An arginine on a helix of the host cell division inhibitor Icd-like protein, from Enterobacterales, marks the site considered here: a nanobody meets its charge with aspartates while resting a leucine against it. Beside this helix runs a target strand, which the nanobody's CDR3 loop joins backbone to backbone.

Target sequence: MQDHITHPQGRNNYTWRFLAINRHDKNAKPCRLSIEAATEREARRILAPHFILSLAARLPLPEVRNA

Starting nanobody: EVQLVESGGGLVQPGGSLRLSCAASGFTSLIYVDSWVRQAPGKGLEWIGRILSGGDTDYNPSLKSLVTISRDNSKNTLYLQMNSLRAEDTATYYCARKAIIPEGDEPFIGRNSLYWGQGTTVTVSS

In silico complex, binder last:
């Protein structure tokens, strides 16, 4: 399935890596979380309701690898 | 085992309305992006819209006035309300979810976390 089928702006995606603290867990420790999105704004729109976020990296999409 | 199951399709007259359901089960993450997509006979996939786990929605601009996406968290069910149906709305309708897969040391939301339902068919005919 093509990424743009699930969202109209999926043509030029990056992997956005965050340091994230779960807003809904009072004992939460920071964890790393990655998401594919076209922009940082898009990535934050999905994750920010659930996490306090600090951007760690913008990476190109991983290459497809055969197992 | 994760699963998405669409229901509510059927035959409807032009001008009619229909609400489709997508029941999700087996997912352990509270973070997801849920979408509706359709495929008319002999055509490619057409994105209808999405709802984020935080509640925000986005719609295909050409369909925005005819459709509404909603979610009932207590039933873990996604809905697509369609109004003023036309013959060109005849299609198989699919729900899809991007969810965090808890694999390895770093959770990831992307292509490898995308799940699809089997689809439900809507026929708009006199």
């Amino acid at each position: 399935m093509q990424d743009h089928i699930t969202h109209p702006q999926g043509r030029n995606n990056y992997t956005w890596r965050f340091l994230a603290i779960n807003r809904h867990d009072k004992n939460a420790k920071p964890c790393r979380l990655s998401i594919e999105a076209a922009t940082e704004r898009e990535a934050r729109r999905i994750l920010a309701p659930h996490f306090i976020l600090s951007l760690a990296a913008r990476l190109p999409l991983p290459e497809v690898r055969n197992a | 085992e994760v699963q998405l199951v669409e229901s509510g399709g059927g035959l409807v007259q032009p001008g009619g309305s229909l609400r489709l359901s997508c029941a999700a089960s087996g997912f352990t993450s509270l973070i997801y992006v849920d979408s509706w997509v359709r495929q008319a006979p002999g055509k490619g996939l057409e994105w209808i819209g999405r709802i984020l786990s935080g509640g925000d929605t986005d719609y295909n601009p050409s369909l925005k006035s005819l459709v509404t996406i909603s979610r009932d968290n207590s039933k873990n069910t996604l809905y697509l309300q369609m109004n003023s149906l036309r013959a060109e709305d005849t299609a198989t309708y699919y729900c899809a979810r991007k969810a965090i897969i808890p694999e390895g040391d770093e959770p990831f939301i992307g292509r490898n976390s995308l799940y699809w339902g089997q689809g439900t068919t809507v026929t708009v005919s006199s």

All structures and outcomes here are computed predictions, untested by experiment. Residues are numbered sequentially along each chain, not by an antibody scheme.

At the start, the binder's CDR1 and CDR2 cover the helical face formed by target E42, R45, I46 and H50. CDR3 follows target R32 to E36, and framework residues meet the target's N-terminal segment around I5 and T6. Each trial alters the best design so far, called the parent, and every change is in the binder.

The first trial combines L30→D in CDR1 with P107→Y in CDR3. L30 only grazes target H50, while P107 pairs its backbone with target S34. Compared with the parent, these changes produce tighter predicted binding, and both are carried forward. D30 remains peripheral, but Y107 extends the backbone pairing to target R32, with which binder D105 now forms a salt bridge. Tyrosine supplies the amide hydrogen that proline lacks, a plausible source of the gain, although neither change is tested alone.

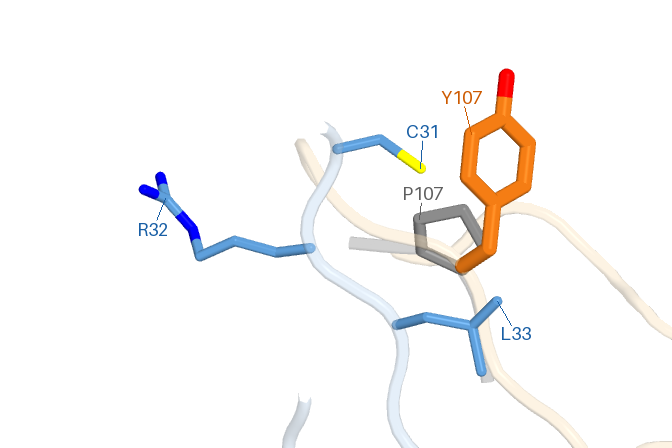
P107→Y, with the old side chain in gray, the new one in orange, and target C31, R32 and L33 in blue. Only one of the repeated predictions is pictured each time, with dashes for its possible hydrogen bonds; the text counts only contacts that most of the models share.

I31→E in CDR1 is tried with F108→W in CDR3. I31 lies against target H50 and F51, and F108 against target S34 and E36. Bearing these substitutions, the binder is predicted to bind far less strongly, and the parent stands. No reliable pose emerges from which to read new contacts. A carboxylate may be costly to bury against the aromatic patch, but the bulkier tryptophan could also contribute.

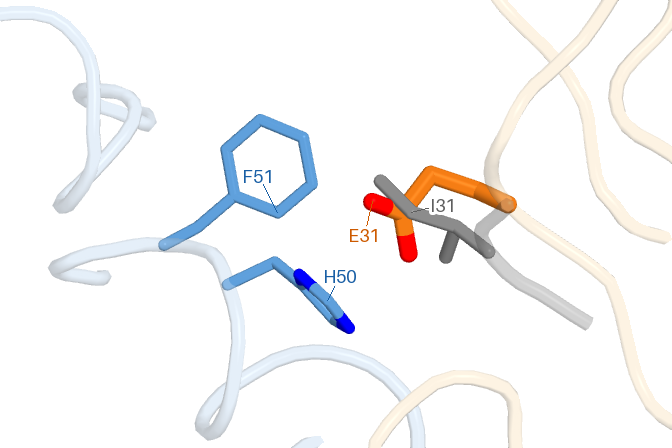
I31→E beside target H50 and F51.

R111→P alters a CDR3 residue that holds target E36 through a backbone hydrogen bond and a salt bridge. The variant shows a loss in computed affinity and is set aside. P111 merely rests against E36, and the bridge from binder D105 to target R32 also disappears. Proline has neither a charge nor an amide hydrogen, and it restricts the backbone, so it probably serves this polar contact poorly.

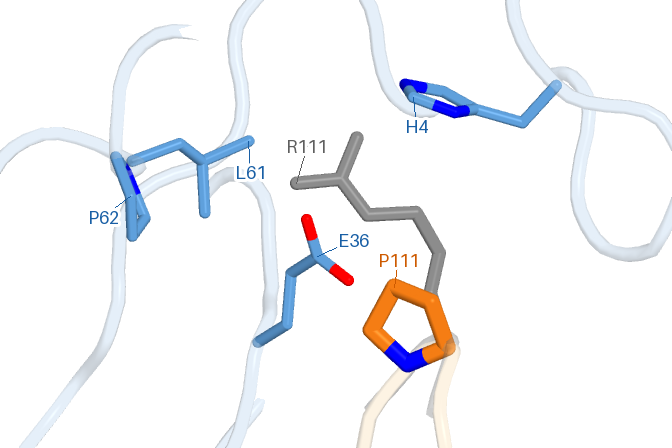
R111→P with target H4, E36, L61 and P62.

I31→V and F108→Y return to the isoleucine on target H50 and F51 and the phenylalanine on target S34 and E36. Predicted binding is improved relative to the parent, and both changes are kept. V31 preserves the aromatic contacts, while Y108 lies on E36 and hydrogen-bonds to it; binder W116 loses touch with target T6. The added hydroxyl, a suitable donor for a carboxylate, may explain the gain, though the share due to valine is unknown.

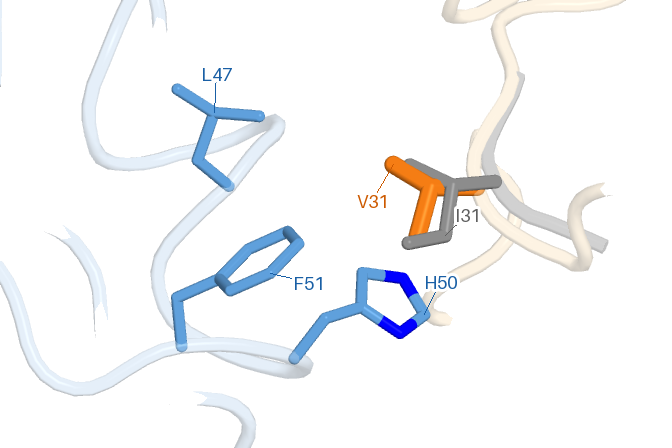
I31→V with target L47, H50 and F51.

R50→W replaces a CDR2 arginine that forms a salt bridge with target E42 but sits near the like charge of target R45. With this change, predicted affinity falls sharply, so the arginine stays. W50 touches E42 without offsetting its charge, and binder V31 loses contact with target F51. The ion pair seems to be worth more than relief from the nearby repulsion, and the large ring may also disturb the fit.

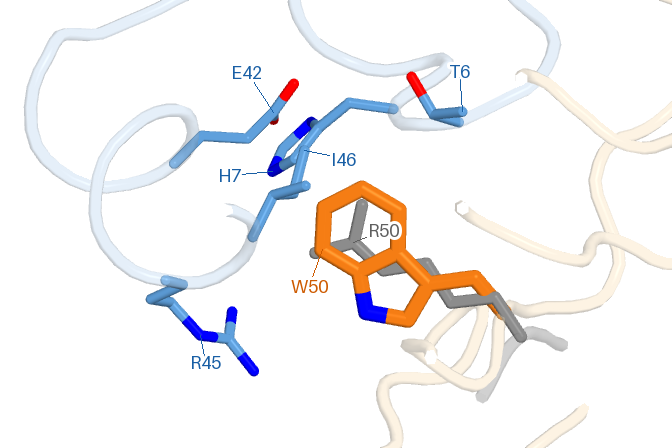
R50→W among target T6, H7, E42, R45 and I46.

E106→L and Y107→E change neighbors in CDR3. In the parent, E106 forms salt bridges with target R17 and R32, while Y107 covers target C31 and pairs with the backbone of R32 and S34. Together the changes produce much looser predicted binding and are dropped. The pose shifts: L106 takes over the contacts with C31 and the R32 backbone, E107 hardly reaches the target, and binder Y108 and I109 lose their hydrogen bonds to target E36. The loop appears to slip out of register along the strand.

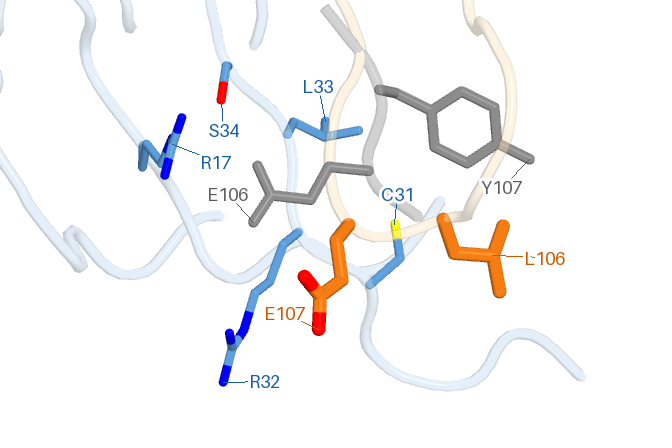
E106→L and Y107→E with target R17 and C31 to S34.

L52→Y in CDR2 accompanies R111→G in CDR3. L52 rests on target R45 and I46, and R111 engages target E36 through both backbone and side chain. With these substitutions the binder is expected to bind less strongly, and neither is retained. Y52 adds hydrogen bonds to target E42 and R45, but binder R50 loses its bridge to E42, and G111 keeps only the backbone bond. The new bonds may not repay the displaced ion pair, and glycine may also loosen the loop.

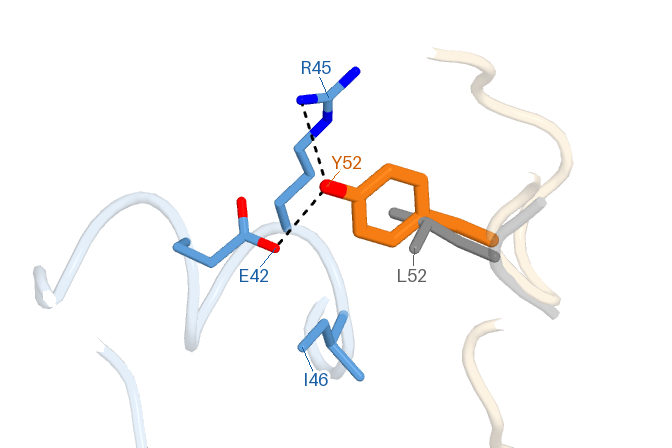
L52→Y against target E42, R45 and I46.

S35→D in CDR1 and G110→A in CDR3 alter lightly engaged positions: in this parent S35 has no persistent target contact, and G110 just brushes target E36. The variant shows a large loss in predicted affinity and is discarded. In a shifted pose, D35 skims target H4 and A110 lies against E36, which binder Y108 no longer holds. The added methyl may crowd the strand, or the new charge may be poorly accommodated; the trial cannot separate the two.

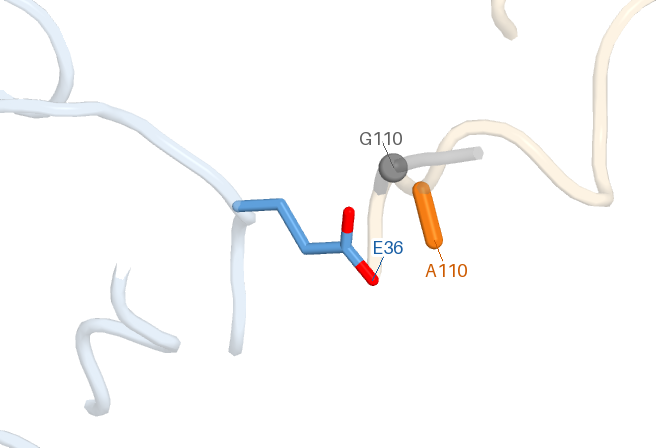
G110→A next to target E36.

Y108→P and I109→V fall in the part of CDR3 that follows the target strand. Y108 hydrogen-bonds to target E36, while I109 pairs with the backbone of target S34 and E36 and leans on I35. Modelled binding is weakened, and the parent is retained. The binder repositions, with the P108 backbone bonding to target R32 and V109 lying against target R17 and R32. Proline is poorly suited to regular strand pairing and may drive the rearrangement, although the shorter valine could share in it.

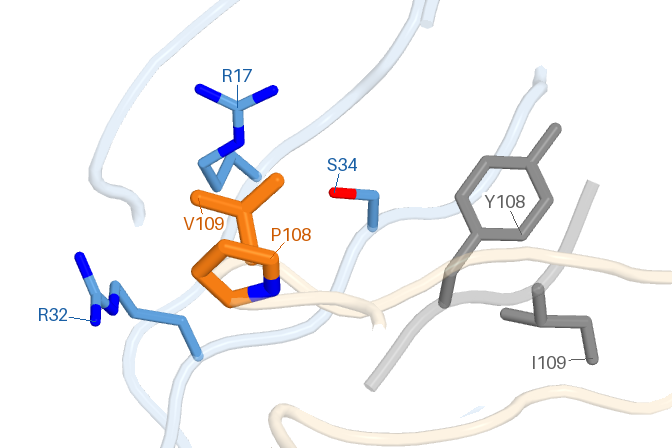
Y108→P and I109→V near target R17, R32 and S34, with the old binder laid onto the new pose.

E106→Q removes the charge from the CDR3 glutamate that bridges target R17 and R32. With this change, predicted affinity stays about where it was, and the parent keeps E106. Q106 still lies along R32 and forms a hydrogen bond to target S34. The salt bridges therefore seem replaceable, at least by a polar side chain of similar shape.

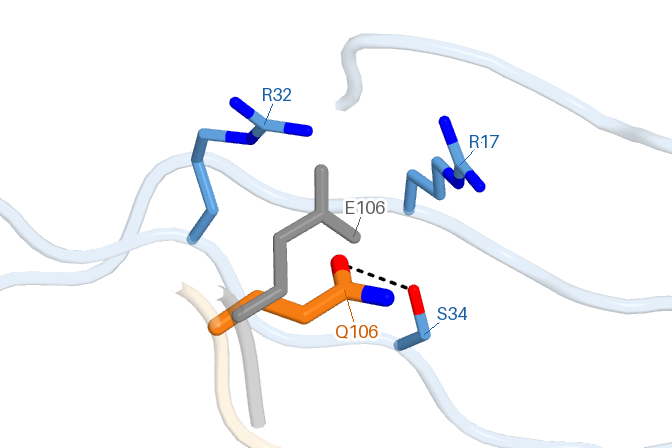
E106→Q with target R17, R32 and S34.

V31→Y in CDR1 is paired with T57→E in CDR2. V31 contacts target H50 and F51, whereas T57 scarcely meets target R45. Against the parent, the pair produces looser predicted binding and is not kept. Y31 retains the aromatic contacts and adds a hydrogen bond to target N22, while E57 remains at the fringe of R45. These contacts do not explain the loss.

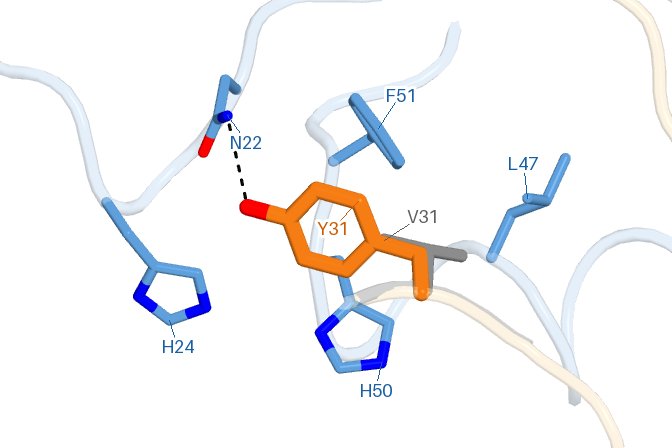
V31→Y among target N22, H24, L47, H50 and F51.

I100→L moves the branch point of a CDR3 side chain that touches target L33. Bearing this substitution, the binder is predicted to bind more strongly, and it becomes the parent. L100 reaches target F51 as well as L33, and binder Y107 now also settles against L33. Since the two isomers are alike in size and hydrophobicity, the gain probably comes from a closer match of shape.

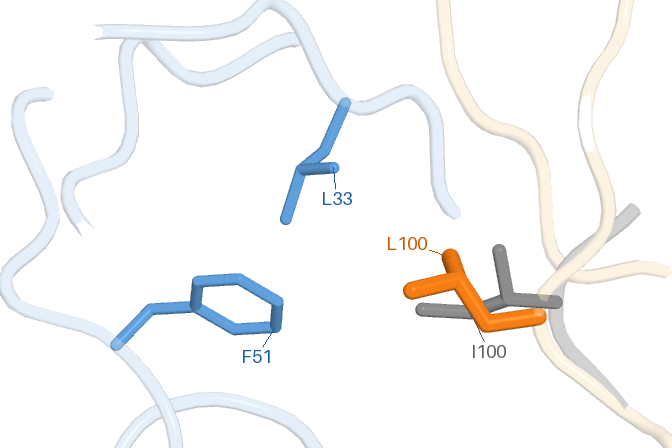
I100→L beside target L33 and F51.

S53→H in CDR2 comes with Y107→D in CDR3. S53 hydrogen-bonds to target H50, and Y107 covers target C31 and L33 while pairing with the strand. The variant suffers a large loss in computed affinity and is left behind. H53 touches H50 without the hydrogen bond, and binder L52 parts from target I46. D107 keeps the backbone pairing but gives up the nonpolar contacts, which suggests that pairing alone cannot make up for lost side-chain fit at these sites.

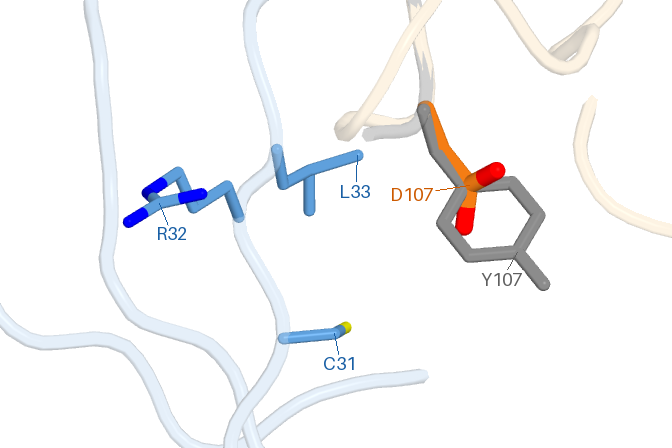
Y107→D with target C31, R32 and L33.

Y108→R puts a positive charge in place of the ring that lies on target E36 and hydrogen-bonds to it. Predicted binding is weakened relative to the parent, so tyrosine remains. R108 forms no bridge to the glutamate and instead sits near target R17. Lost contact and like-charge repulsion probably outweigh a new hydrogen bond from binder E106 to target S34.

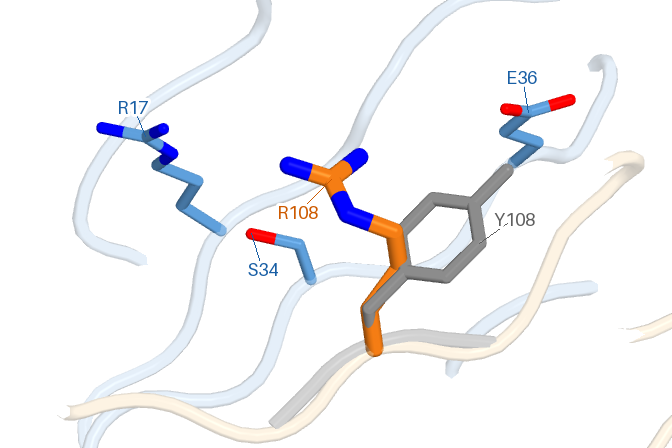
Y108→R with target R17, S34 and E36.

Y107→T and L114→Y both lie in CDR3, where Y107 follows the target strand over C31 and L33, and L114 touches target T6. With these changes, modelled affinity falls, and the parent is unchanged. The pose moves, leaving T107 with a hydrogen bond to target R32 and Y114 on target I5, while binder L100 leaves L33. Threonine may be too small to hold the tyrosine's place, though the larger residue at 114 could also displace the binder.

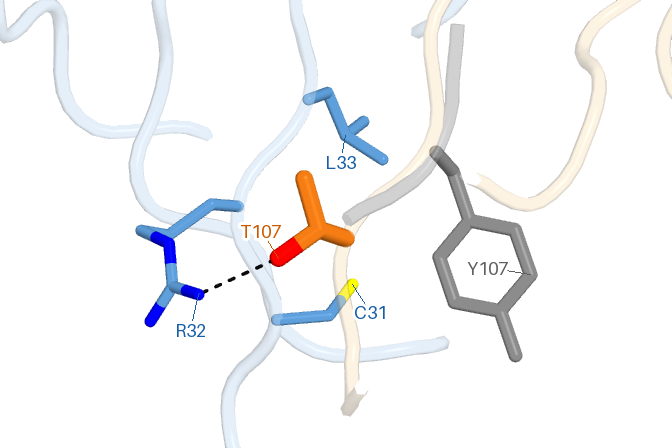
Y107→T beside target C31, R32 and L33.

I109→R replaces the CDR3 side chain that leans on target I35, at a residue whose backbone pairs with target S34 and E36. This change produces much looser predicted binding than the parent's and is rejected. R109 maintains the pairing and stretches across target I35 and I46, while binder L100 loses target L33. The likely penalty is that of placing a charged group among nonpolar side chains with no counter-charge.

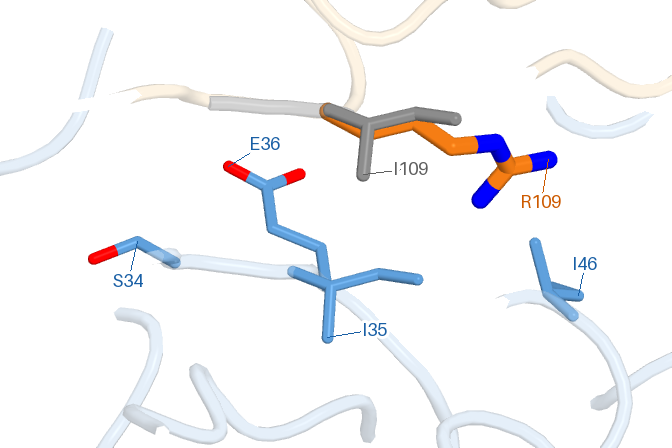
I109→R among target S34, I35, E36 and I46.

S53→M and Y108→R replace the residues that hydrogen-bond to target H50 and E36, respectively. Carrying both, the binder is expected to bind far less strongly, and the parent stands. Here R108 does form a salt bridge with E36, but M53 only rests against H50, and binder L52 again loses target I46. Because Y108→R alone costs less in the same parent, the methionine probably adds a penalty of its own.

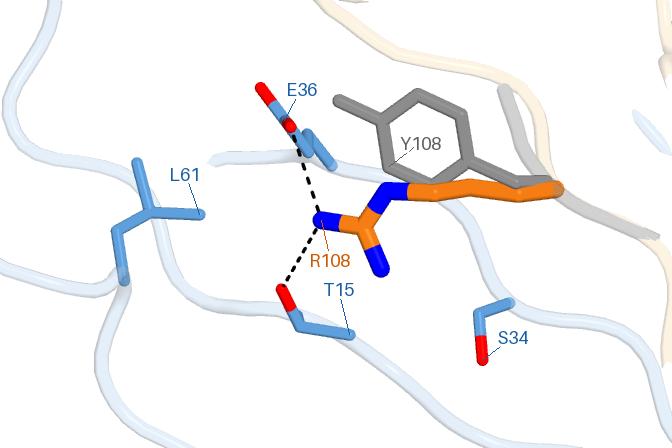
Y108→R with target T15, S34, E36 and L61.

S53→R and G110→H enlarge two small residues, the serine bonded to target H50 and the glycine at the edge of target E36. The variant shows a steep loss in predicted affinity and is not adopted. Its placement on the target is too uncertain to assign contacts. Crowding at either position is plausible and would agree with the other enlargements tried there.

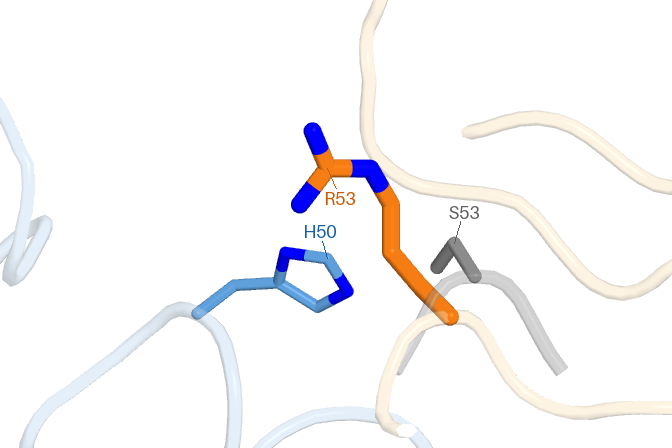
S53→R next to target H50.

I109→L is combined with R111→N. I109 pairs with the target strand and contacts I35, while R111 in this parent touches target D3 and bonds through its backbone to target E36. Predicted binding is essentially unchanged, and the parent is kept. L109 reproduces the isoleucine's contacts, and N111 loses D3 but retains the backbone bond. An aliphatic residue at 109 and an intact backbone contact at 111 appear sufficient in this combination.

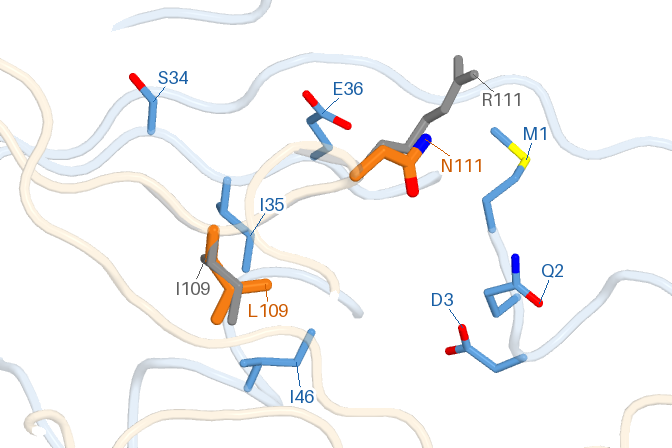
I109→L and R111→N with target D3, S34, I35, E36 and I46 among the residues drawn.

The best design overall is the parent established by I100→L. It carries L30→D, I31→V, I100→L, P107→Y and F108→Y, and is predicted to bind far better than the starting nanobody.

Its sequence: EVQLVESGGGLVQPGGSLRLSCAASGFTSDVYVDSWVRQAPGKGLEWIGRILSGGDTDYNPSLKSLVTISRDNSKNTLYLQMNSLRAEDTATYYCARKALIPEGDEYYIGRNSLYWGQGTTVTVSS

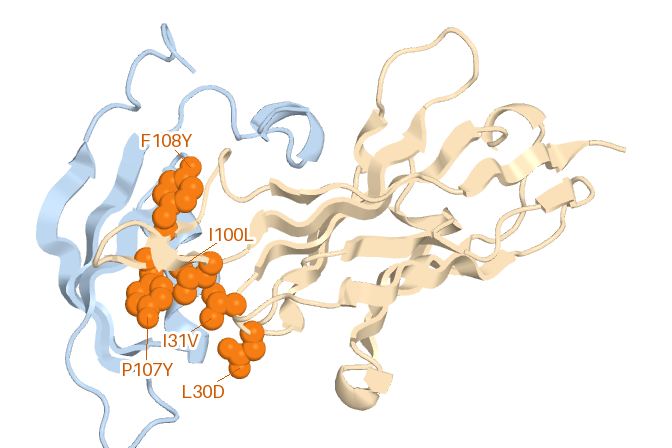
The whole final complex, with the target in pale blue, the binder in pale orange, and side chains that differ from the start as orange spheres.

Against this target, the predictions favor a CDR3 whose positions 107 and 109 pair with the backbone of target R32, S34 and E36, supported by well-fitted side chains. The preferred set is tyrosine at 107 over target C31 and L33, tyrosine at 108 bonded to target E36, isoleucine or leucine at 109 against target I35, and leucine at 100 reaching target L33 and F51. Charge seems less important at binder 106 and 111, where neutral amides are tolerated.

On the helical face, they favor a compact nonpolar residue at binder 31 against target H50 and F51, arginine at 50 for target E42, leucine at 52 on target R45 and I46, and serine at 53 for the hydrogen bond to target H50. Binder D56 and D58, which pair with target R45, and the framework contacts around target I5 and T6 belong to the interface but are not varied.

The clearest things to avoid are proline at binder 111, arginine at 108 or 109, and tryptophan in place of the arginine at 50. On the less direct evidence of paired changes, the predictions also disfavor proline at 108, larger residues at 53 or 110, and acidic side chains at 31, 35 or 107.